A tyrosine on one of this target's strands offers a binder two kinds of grip: an aromatic ring to lean against and a backbone to hydrogen-bond with. The target is a PUA domain-containing protein from Nitrososphaerota, possibly just one domain of it, and the binder was a 65-residue minibinder. All structures here were models, and every effect on binding was predicted by scoring them, not measured.

Target sequence: MNYLYGEDIDKLFDKREIRYELSNNTNRLRFIYVDDKLFATIRANGTYALTIHGANILIDYPDYMRNCVMIKNDIEQFIRVGGSVFNKHIIDAGKNVLPDSEAIIVNENKKVIGVGKALTSNDIMKKSNKGAAIKVRHI

Starting binder: QSHPSYLSKIARRYFSKEFVKVLLYIFKKRAKPTKVKSKKAEKIRKQIIRELEELLEEKEKEEKQ

A model of the two together, with the target as the first chain:
């Protein structure tokens, strides 16, 4: 049975195996795996971190674009090799992109090129041409 | 006396509504634990679902403002 809010989400995980692991120290949810690859980590401080694998699954959920940042294609390769995203690089940012949130970074074709922690709000990202916007993880 | 918690209380601060919806689906679709005895697995999954449902309700209230 599919709920209305779950129909787009159900397709993301069709025929995929999902597993989870609790932290030994705190007994809190820590790791989520999809098809034996890490999807996300839940950190002790309550934040979450996506892997590229997780981001590639989530990008097919249209509402998740609210947590994505679109960058100019001409800087894509710089970001893929670990460069930081600055506000001036950003074409658009979803409304749920806020300081300390986890953002998916996409190119102009909406393909995932990275993940990272937002340093500024979506409003600043769209209006400012100065300052760092996302601390990209080099994993 | 408090209930067991599998999610941090501050997760409300950092989880987006969309991430909460995805997690809720994941656990309702019977995500399987690793390193947990099978007797406890269903209780843990149900409690995680309850915590996510509470968080989703909070996120939806915030959005209605």
């Amino acid at each position: 049975m599919n709920y209305l809010y779950g129909e787009d989400i159900d397709k993301l995980f069709d025929k995929r195996e999902i597993r989870y692991e609790l932290s030994n120290n705190t007994n809190r949810l820590r790791f989520i795996y999809v098809d034996d690859k890490l999807f996300a980590t839940i950190r002790a401080n309550g934040t979450y971190a996506l892997t590229i694998h997780g981001a590639n699954i989530l990008i097919d959920y249209p509402d998740y674009m609210r947590n994505c940042v679109m960058i100019k294609n001409d800087i894509e390769q710089f970001i893929r090799v670990g460069g930081s995203v600055f506000n001036k690089h950003i074409i658009d940012a979803g409304k749920n992109v806020l300081p300390d949130s986890e953002a998916i970074i996409v190119n102009e074709n909406k393909k995932v090129i990275g993940v990272g922690k937002a340093l500024t709000s979506n409003d600043i990202m769209k209006k400012s041409n100065k300052g760092a916007a996302i601390k990209v993880r080099h994993i | 006396q408090s209930h067991p918690s599998y999610l941090s209380k501050i997760a409300r601060r950092y989880f987006s509504k969309e991430f909460v919806k995805v997690l809720l689906y994941i656990f309702k679709k019977r995500a399987k634990p690793t390193k947990v005895k099978s007797k406890k697995a269903e209780k843990i999954r149900k409690q995680i679902i309850r915590e996510l449902e509470e968080l989703l309700e909070e996120k939806e209230k915030e959005e209605k403002q």

That tyrosine, the target's Tyr20, met the end of the binder's second helix and the loop after it. The same helix ran across a hydrophobic patch around the target's Phe13 and Ile18. Each variant was built on the current lead, initially the starting binder, and compared with it.

The first variant changed alanine 11 to glutamine and phenylalanine 19 to tyrosine, with no predicted gain or loss. Gln11 reached the target's Ile42 and the backbone of Arg43. Tyr19 kept the target's Tyr48 but traded Ile42 for Tyr64, so the contacts were largely reshuffled.

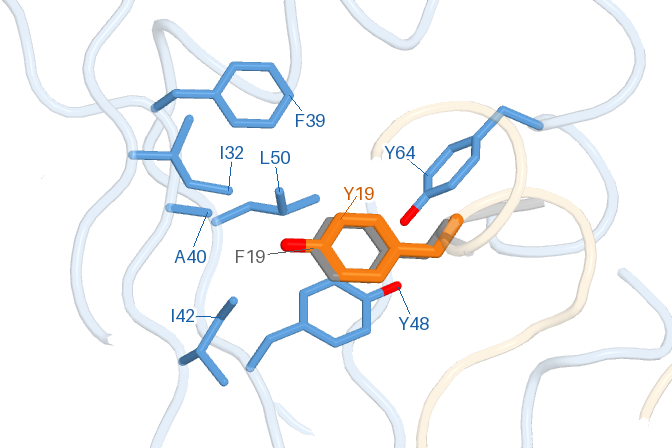
Phenylalanine 19 to tyrosine near the target's Ile42, Tyr48 and Tyr64, with the old side chain gray, the new one orange and target residues blue. These views use one predicted model apiece and draw its polar contacts as dashes; the description keeps to bonds found in a majority of the models.

Alanine 11 to lysine, phenylalanine 27 to aspartate and lysine 29 to arginine produced a large predicted loss. Lys11 added contacts with the target's Asn45 and Gly46, and position 29 stayed unengaged. Asp27 was the likeliest culprit, putting a small charged group where a ring had rested against the target's Tyr20 and Leu29.

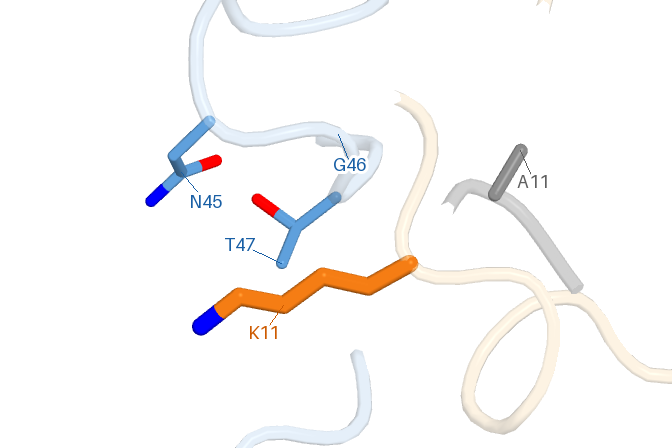
Alanine 11 to lysine beside the target's Asn45, Gly46 and Thr47.

Replacing phenylalanine 15 with methionine and alanine 41 with tryptophan left predicted affinity about level. Met15 held the target's Ile42 but let go of Tyr48. Trp41, for all its bulk, only grazed the target's Tyr20.

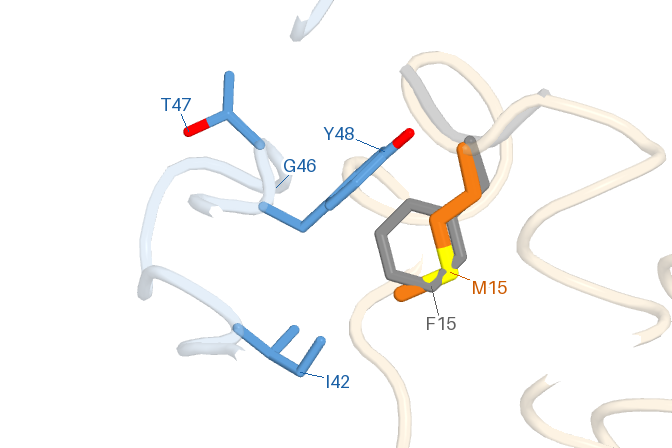
Phenylalanine 15 to methionine near the target's Ile42 and Tyr48.

A variant with serine 8 to aspartate, valine 22 to phenylalanine and phenylalanine 27 to isoleucine was a poorer predicted binder. Asp8 formed a salt bridge with the target's Arg28, while Ile27 lost the target's Leu29. Phe22 reached the target's Phe39 but left Ile9, and may have been too bulky for a spot that valine already filled.

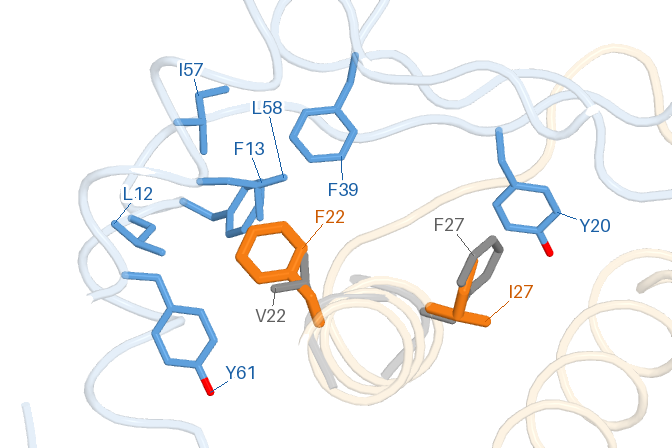
Valine 22 to phenylalanine and phenylalanine 27 to isoleucine, with the target's Phe13, Tyr20, Phe39, Leu58 and Tyr61.

Lysine 29 to proline with lysine 35 to arginine was predicted to impair binding. Arg35 kept the positive charge but lost the salt bridge to the target's Glu21. Pro29 made no lasting contact, though it may have constrained the loop, where Thr34 lost a hydrogen bond to the target's Tyr20.

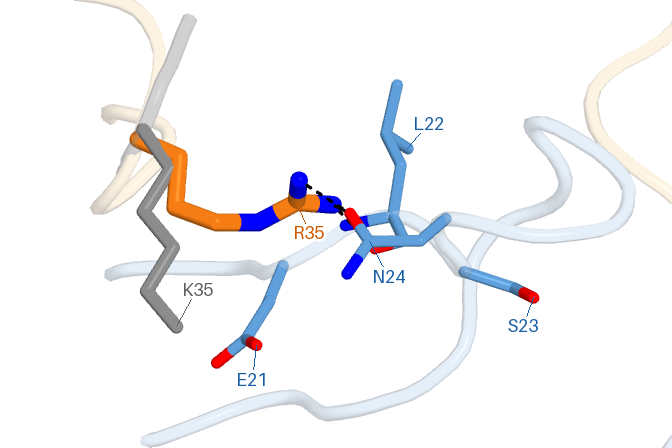
Lysine 35 to arginine near the target's Glu21.

Phenylalanine 15 to tyrosine plus phenylalanine 27 to isoleucine came out even by the score. Tyr15 exchanged packing on the target's Ile42 for a hydrogen bond to the Gly46 backbone. This time Ile27 touched both Tyr20 and Leu29 on the target, suggesting that position 27 did not need a ring.

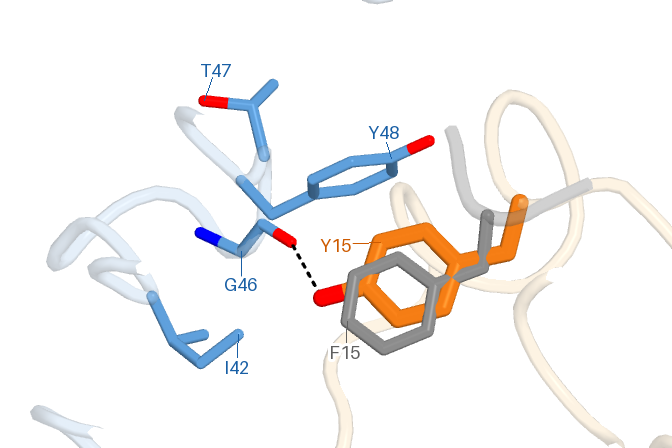
Phenylalanine 15 to tyrosine among the target's Ile42, Gly46 and Tyr48.

Isoleucine 26 to methionine and proline 33 to isoleucine brought a predicted gain and became the current lead. The longer, flexible Met26 kept the target's Phe13 and Ile18 and reached on to Ile32 and Phe39. Ile33 added the target's Leu22 to its contact with Tyr20. Together, the extra hydrophobic packing apparently outweighed the loss of Thr34's hydrogen bonds and Lys35's salt bridge.

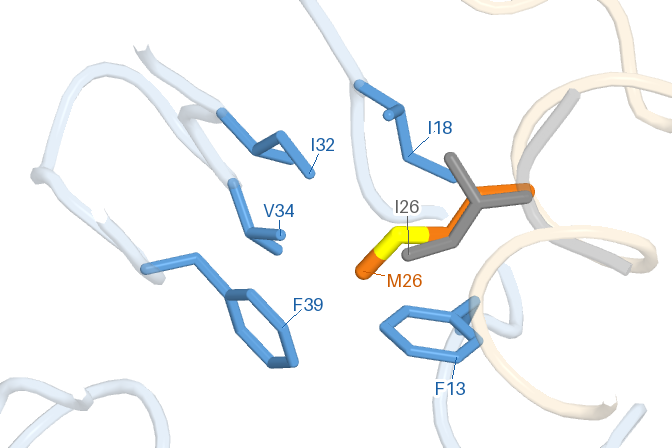
Isoleucine 26 to methionine among the target's Phe13, Ile18, Ile32 and Phe39.

With phenylalanine 27 to tyrosine, alanine 31 to leucine and lysine 32 to tyrosine, predicted affinity was much lower. Tyr27 kept the old ring's partners, but the loop came loose. Leu31 lost Ala31's close packing on the target's Ile18 and Tyr20, and Tyr32 lost the backbone hydrogen bonds to both. Larger side chains may not have fitted so close to the strand.

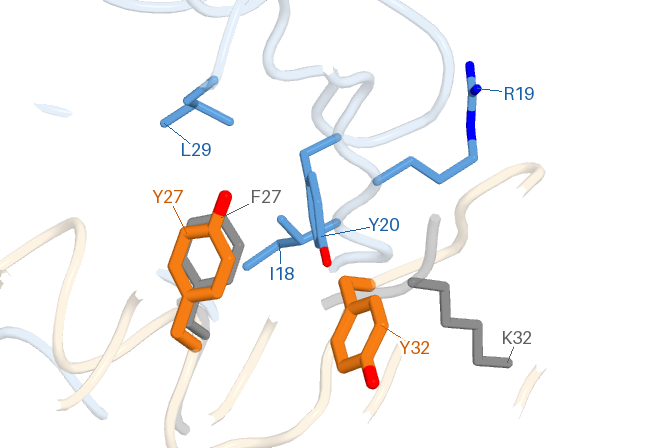
Lysine 32 to tyrosine and phenylalanine 27 to tyrosine, with the target's Ile18, Arg19, Tyr20 and Leu29.

Isoleucine 10 to glutamate and tyrosine 25 to histidine made little predicted difference. Glu10 settled against the target's Asn45. His25 reproduced the tyrosine's packing on the target's Ile9, Asp10 and Phe13, along with its hydrogen bond to Asp10, so a smaller polar ring seemed adequate.

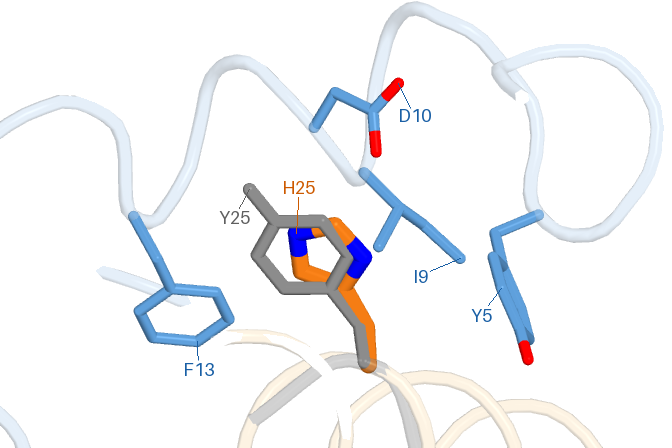
Tyrosine 25 to histidine beside the target's Ile9, Asp10 and Phe13.

The combination of tyrosine 25 to threonine, phenylalanine 27 to tyrosine and isoleucine 44 to lysine was far inferior by the score. Hydrophobic contact shrank at all three sites. On the target, Thr25 no longer covered Ile9 or Phe13, Tyr27 missed Leu29, and Lys44 gave up firm packing on Tyr20 and Leu22.

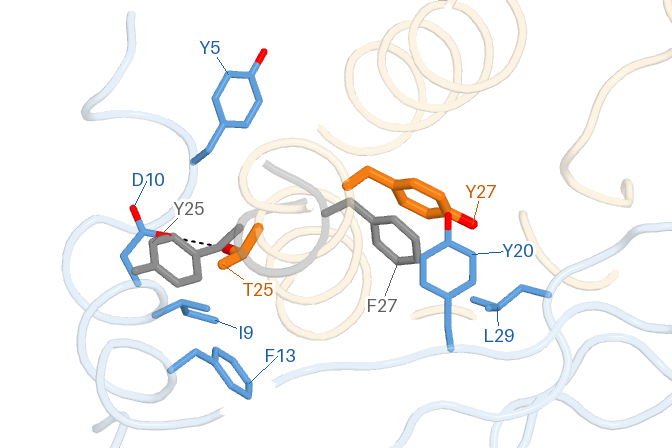
Tyrosine 25 to threonine and phenylalanine 27 to tyrosine, with the target's Ile9, Asp10, Phe13, Tyr20 and Leu29.

Alanine 11 to asparagine, methionine 26 to tryptophan and phenylalanine 27 to tyrosine gave a much poorer predicted binder. Asn11 hydrogen-bonded to the target's Gly46, but rigid Trp26 lost the target's Phe13 and Ile32 while gaining Val34. Tyr27 again missed the target's Leu29. It had now appeared in three large losses, which cast suspicion on its hydroxyl, although it was never tested alone.

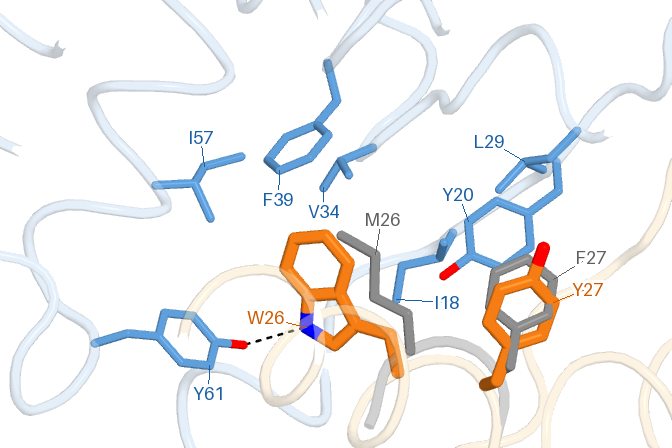
Methionine 26 to tryptophan and phenylalanine 27 to tyrosine, with the target's Ile18, Tyr20, Leu29, Val34 and Phe39.

Serine 16 to isoleucine, glutamate 18 to phenylalanine and arginine 45 to phenylalanine were predicted to impair binding severely. Ile16 could not make serine's hydrogen bond to the target's Asn67, and Phe18 gave up polar links to the target's Arg66 and Asn96. Bulky hydrophobic groups probably suited this polar edge poorly, and Phe45's new contact with the target's Tyr20 did not compensate.

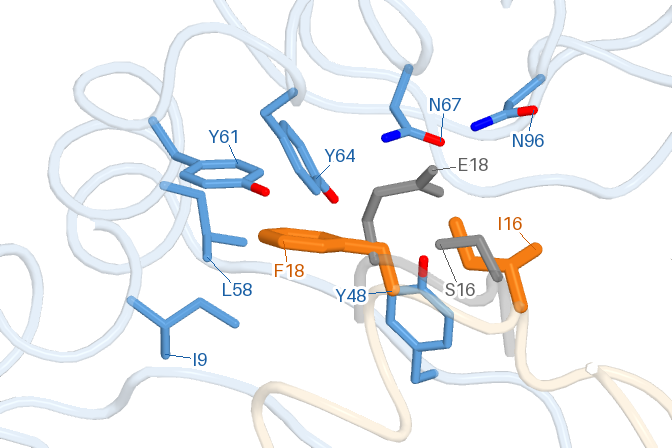
Glutamate 18 to phenylalanine and serine 16 to isoleucine, with the target's Tyr61, Tyr64, Asn67 and Asn96.

Predicted affinity was lower with isoleucine 44 to tyrosine and arginine 45 to histidine. Tyr44 kept the target's Leu22 but lost Tyr20, which His45 picked up through packing and a hydrogen bond. The contacts offered no clear explanation for the drop.

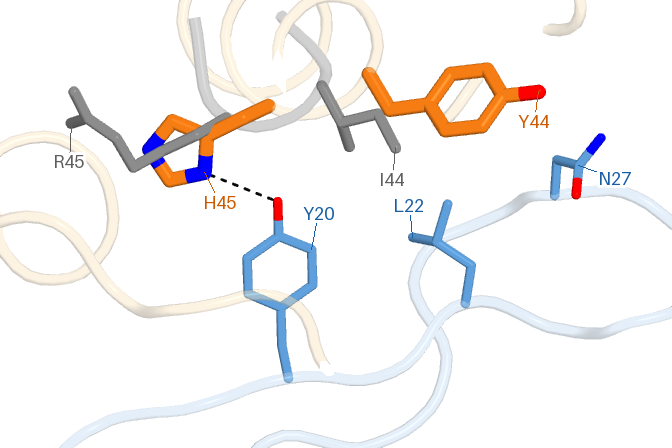
Isoleucine 44 to tyrosine and arginine 45 to histidine, with the target's Tyr20, Leu22 and Asn27.

Leucine 7 to phenylalanine and isoleucine 33 to valine led to a predicted loss. Phe7 sat on the target's Leu29 as leucine had. Val33, just one carbon smaller, lost its hold on the target's Tyr20 and Leu22, making it the more probable cause.

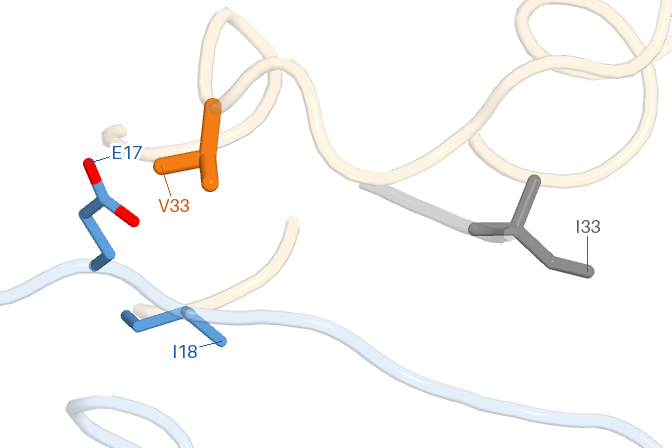
Isoleucine 33 to valine, with the old binder laid onto the new pose and the target's Glu17 and Ile18 drawn.

Phenylalanine 27 to valine and isoleucine 44 to valine were roughly neutral by the score. Val27 kept only the target's Tyr20, and Val44 merely brushed the target's Leu22. New contacts elsewhere, including the binder's Leu23 against the target's Ile32, may have made up the difference.

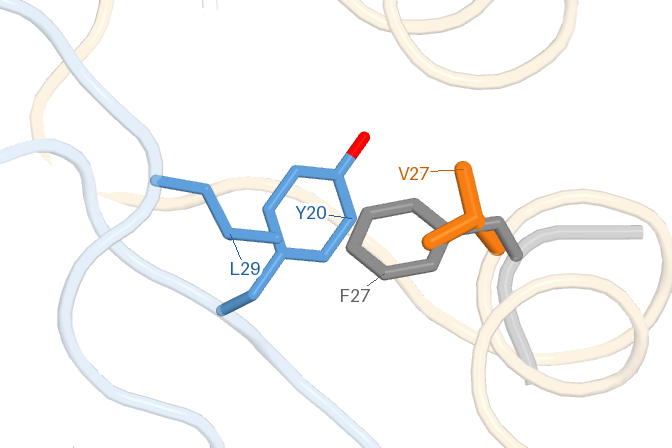
Phenylalanine 27 to valine beside the target's Tyr20 and Leu29.

Isoleucine 10 to glutamate, glutamate 18 to proline and lysine 32 to proline were predicted to improve binding, and this variant became the current lead. Glu10 hardly engaged the target. Pro18 gave up the salt bridge to the target's Arg66 yet still packed there and on Asp63 and Tyr64. Pro32 lay against the target's Arg19 and kept the backbone bond to Tyr20, which also gained hydrogen bonds from the backbones of the binder's Met26 and Phe27. The prolines may have steadied the start of the helix and the loop, though neither was tested alone.

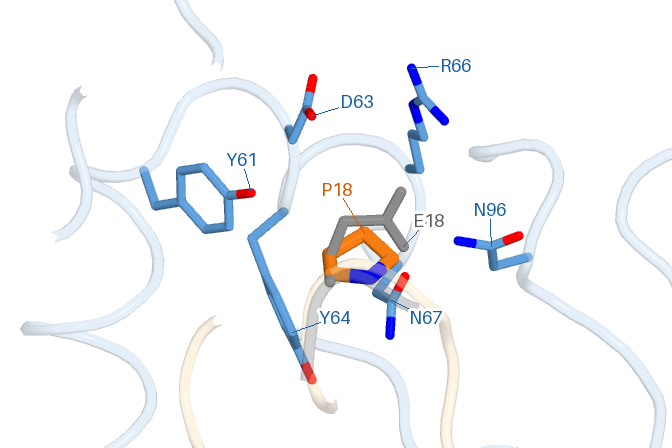
Glutamate 18 to proline near the target's Asp63, Tyr64 and Arg66.

Proline 4 to phenylalanine, tyrosine 25 to histidine and threonine 34 to lysine yielded a comparable predicted binder. Phe4 reached the target's Asn27 and Arg28, while His25 traded the target's Phe13 for backbone hydrogen bonds to Ile9 and Asp10. Lys34 gained a salt bridge with the target's Glu21 but lost two of threonine's hydrogen bonds.

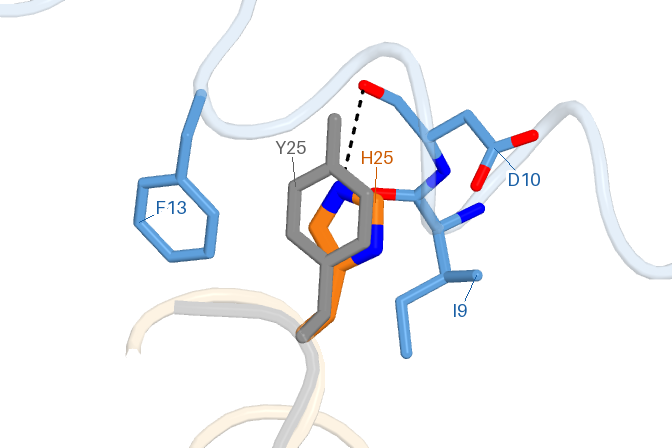
Tyrosine 25 to histidine next to the target's Ile9, Asp10 and Phe13.

Methionine 26 to isoleucine with glutamate 42 to lysine was inferior by the score. Position 42 made no steady contact either way. Ile26 fell short of the target's Phe39, and the backbone hydrogen bonds from positions 26 and 27 to the target's Tyr20 disappeared, supporting the idea that methionine's reach mattered.

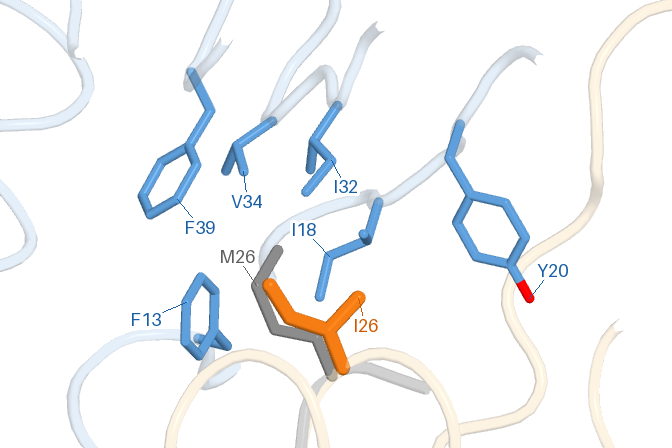
Methionine 26 to isoleucine among the target's Phe13, Ile18, Tyr20 and Phe39.

Proline 4 to phenylalanine and arginine 30 to glycine left predicted binding essentially unchanged. Phe4 again met the target's Asn27 and Arg28, but the binder's Tyr6 again lost Asn27, so one contact may simply have displaced another. Position 30 stayed clear of the target.

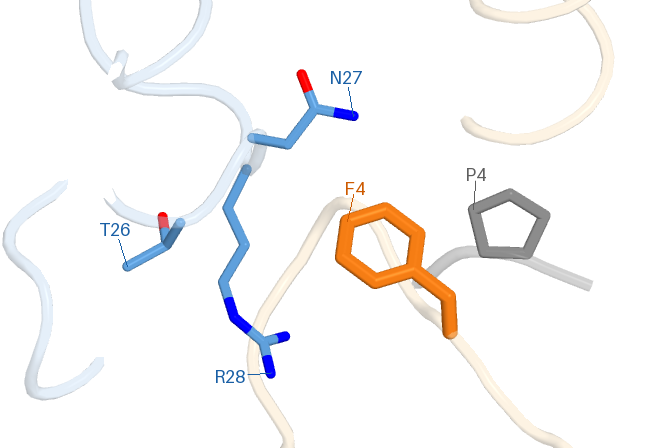
Proline 4 to phenylalanine beside the target's Asn27 and Arg28.

The best design overall carried five replacements: isoleucine 10 to glutamate, glutamate 18 to proline, isoleucine 26 to methionine, lysine 32 to proline and proline 33 to isoleucine. It was a far better predicted binder than the start, with a confidently modelled interface.

Final binder: QSHPSYLSKEARRYFSKPFVKVLLYMFKKRAPITKVKSKKAEKIRKQIIRELEELLEEKEKEEKQ

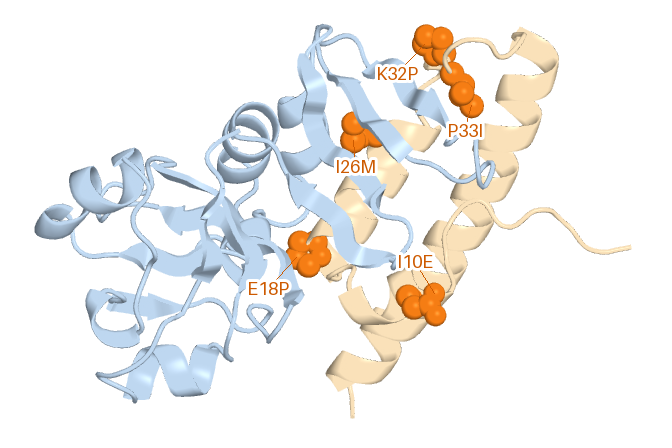
The final complex, with the target pale blue, the binder pale orange and the side chains that differ from the start as orange spheres.

The predictions favor a binder that fills the hydrophobic patch and hugs the strand around the target's Tyr20. That means a flexible methionine at binder position 26, reaching the target's Phe13, Ile18 and Phe39, with a compact valine at 22 and a ring such as tyrosine or histidine at 25. Position 27 is best kept nonpolar. In the loop, the favored pattern is a small Ala31, a Pro32 that preserves backbone pairing, and an Ile33 long enough to span the target's Tyr20 and Leu22. At the other end of the helix, the lead used aromatic residues at 15 and 19 against the target's Ile42 and Tyr48, with Ser16 and Pro18 at the polar edge.

The predictions argue against aspartate or tyrosine at binder position 27, shorter side chains at 25 and 33, and bulky replacements at 16, 18, 22, 26, 31 and 32, though all of these were tested alongside other changes. Extra contacts at the rim brought no predicted gain in these variants, and both improved leads gave up a salt bridge while making new contacts around the hydrophobic patch and the strand.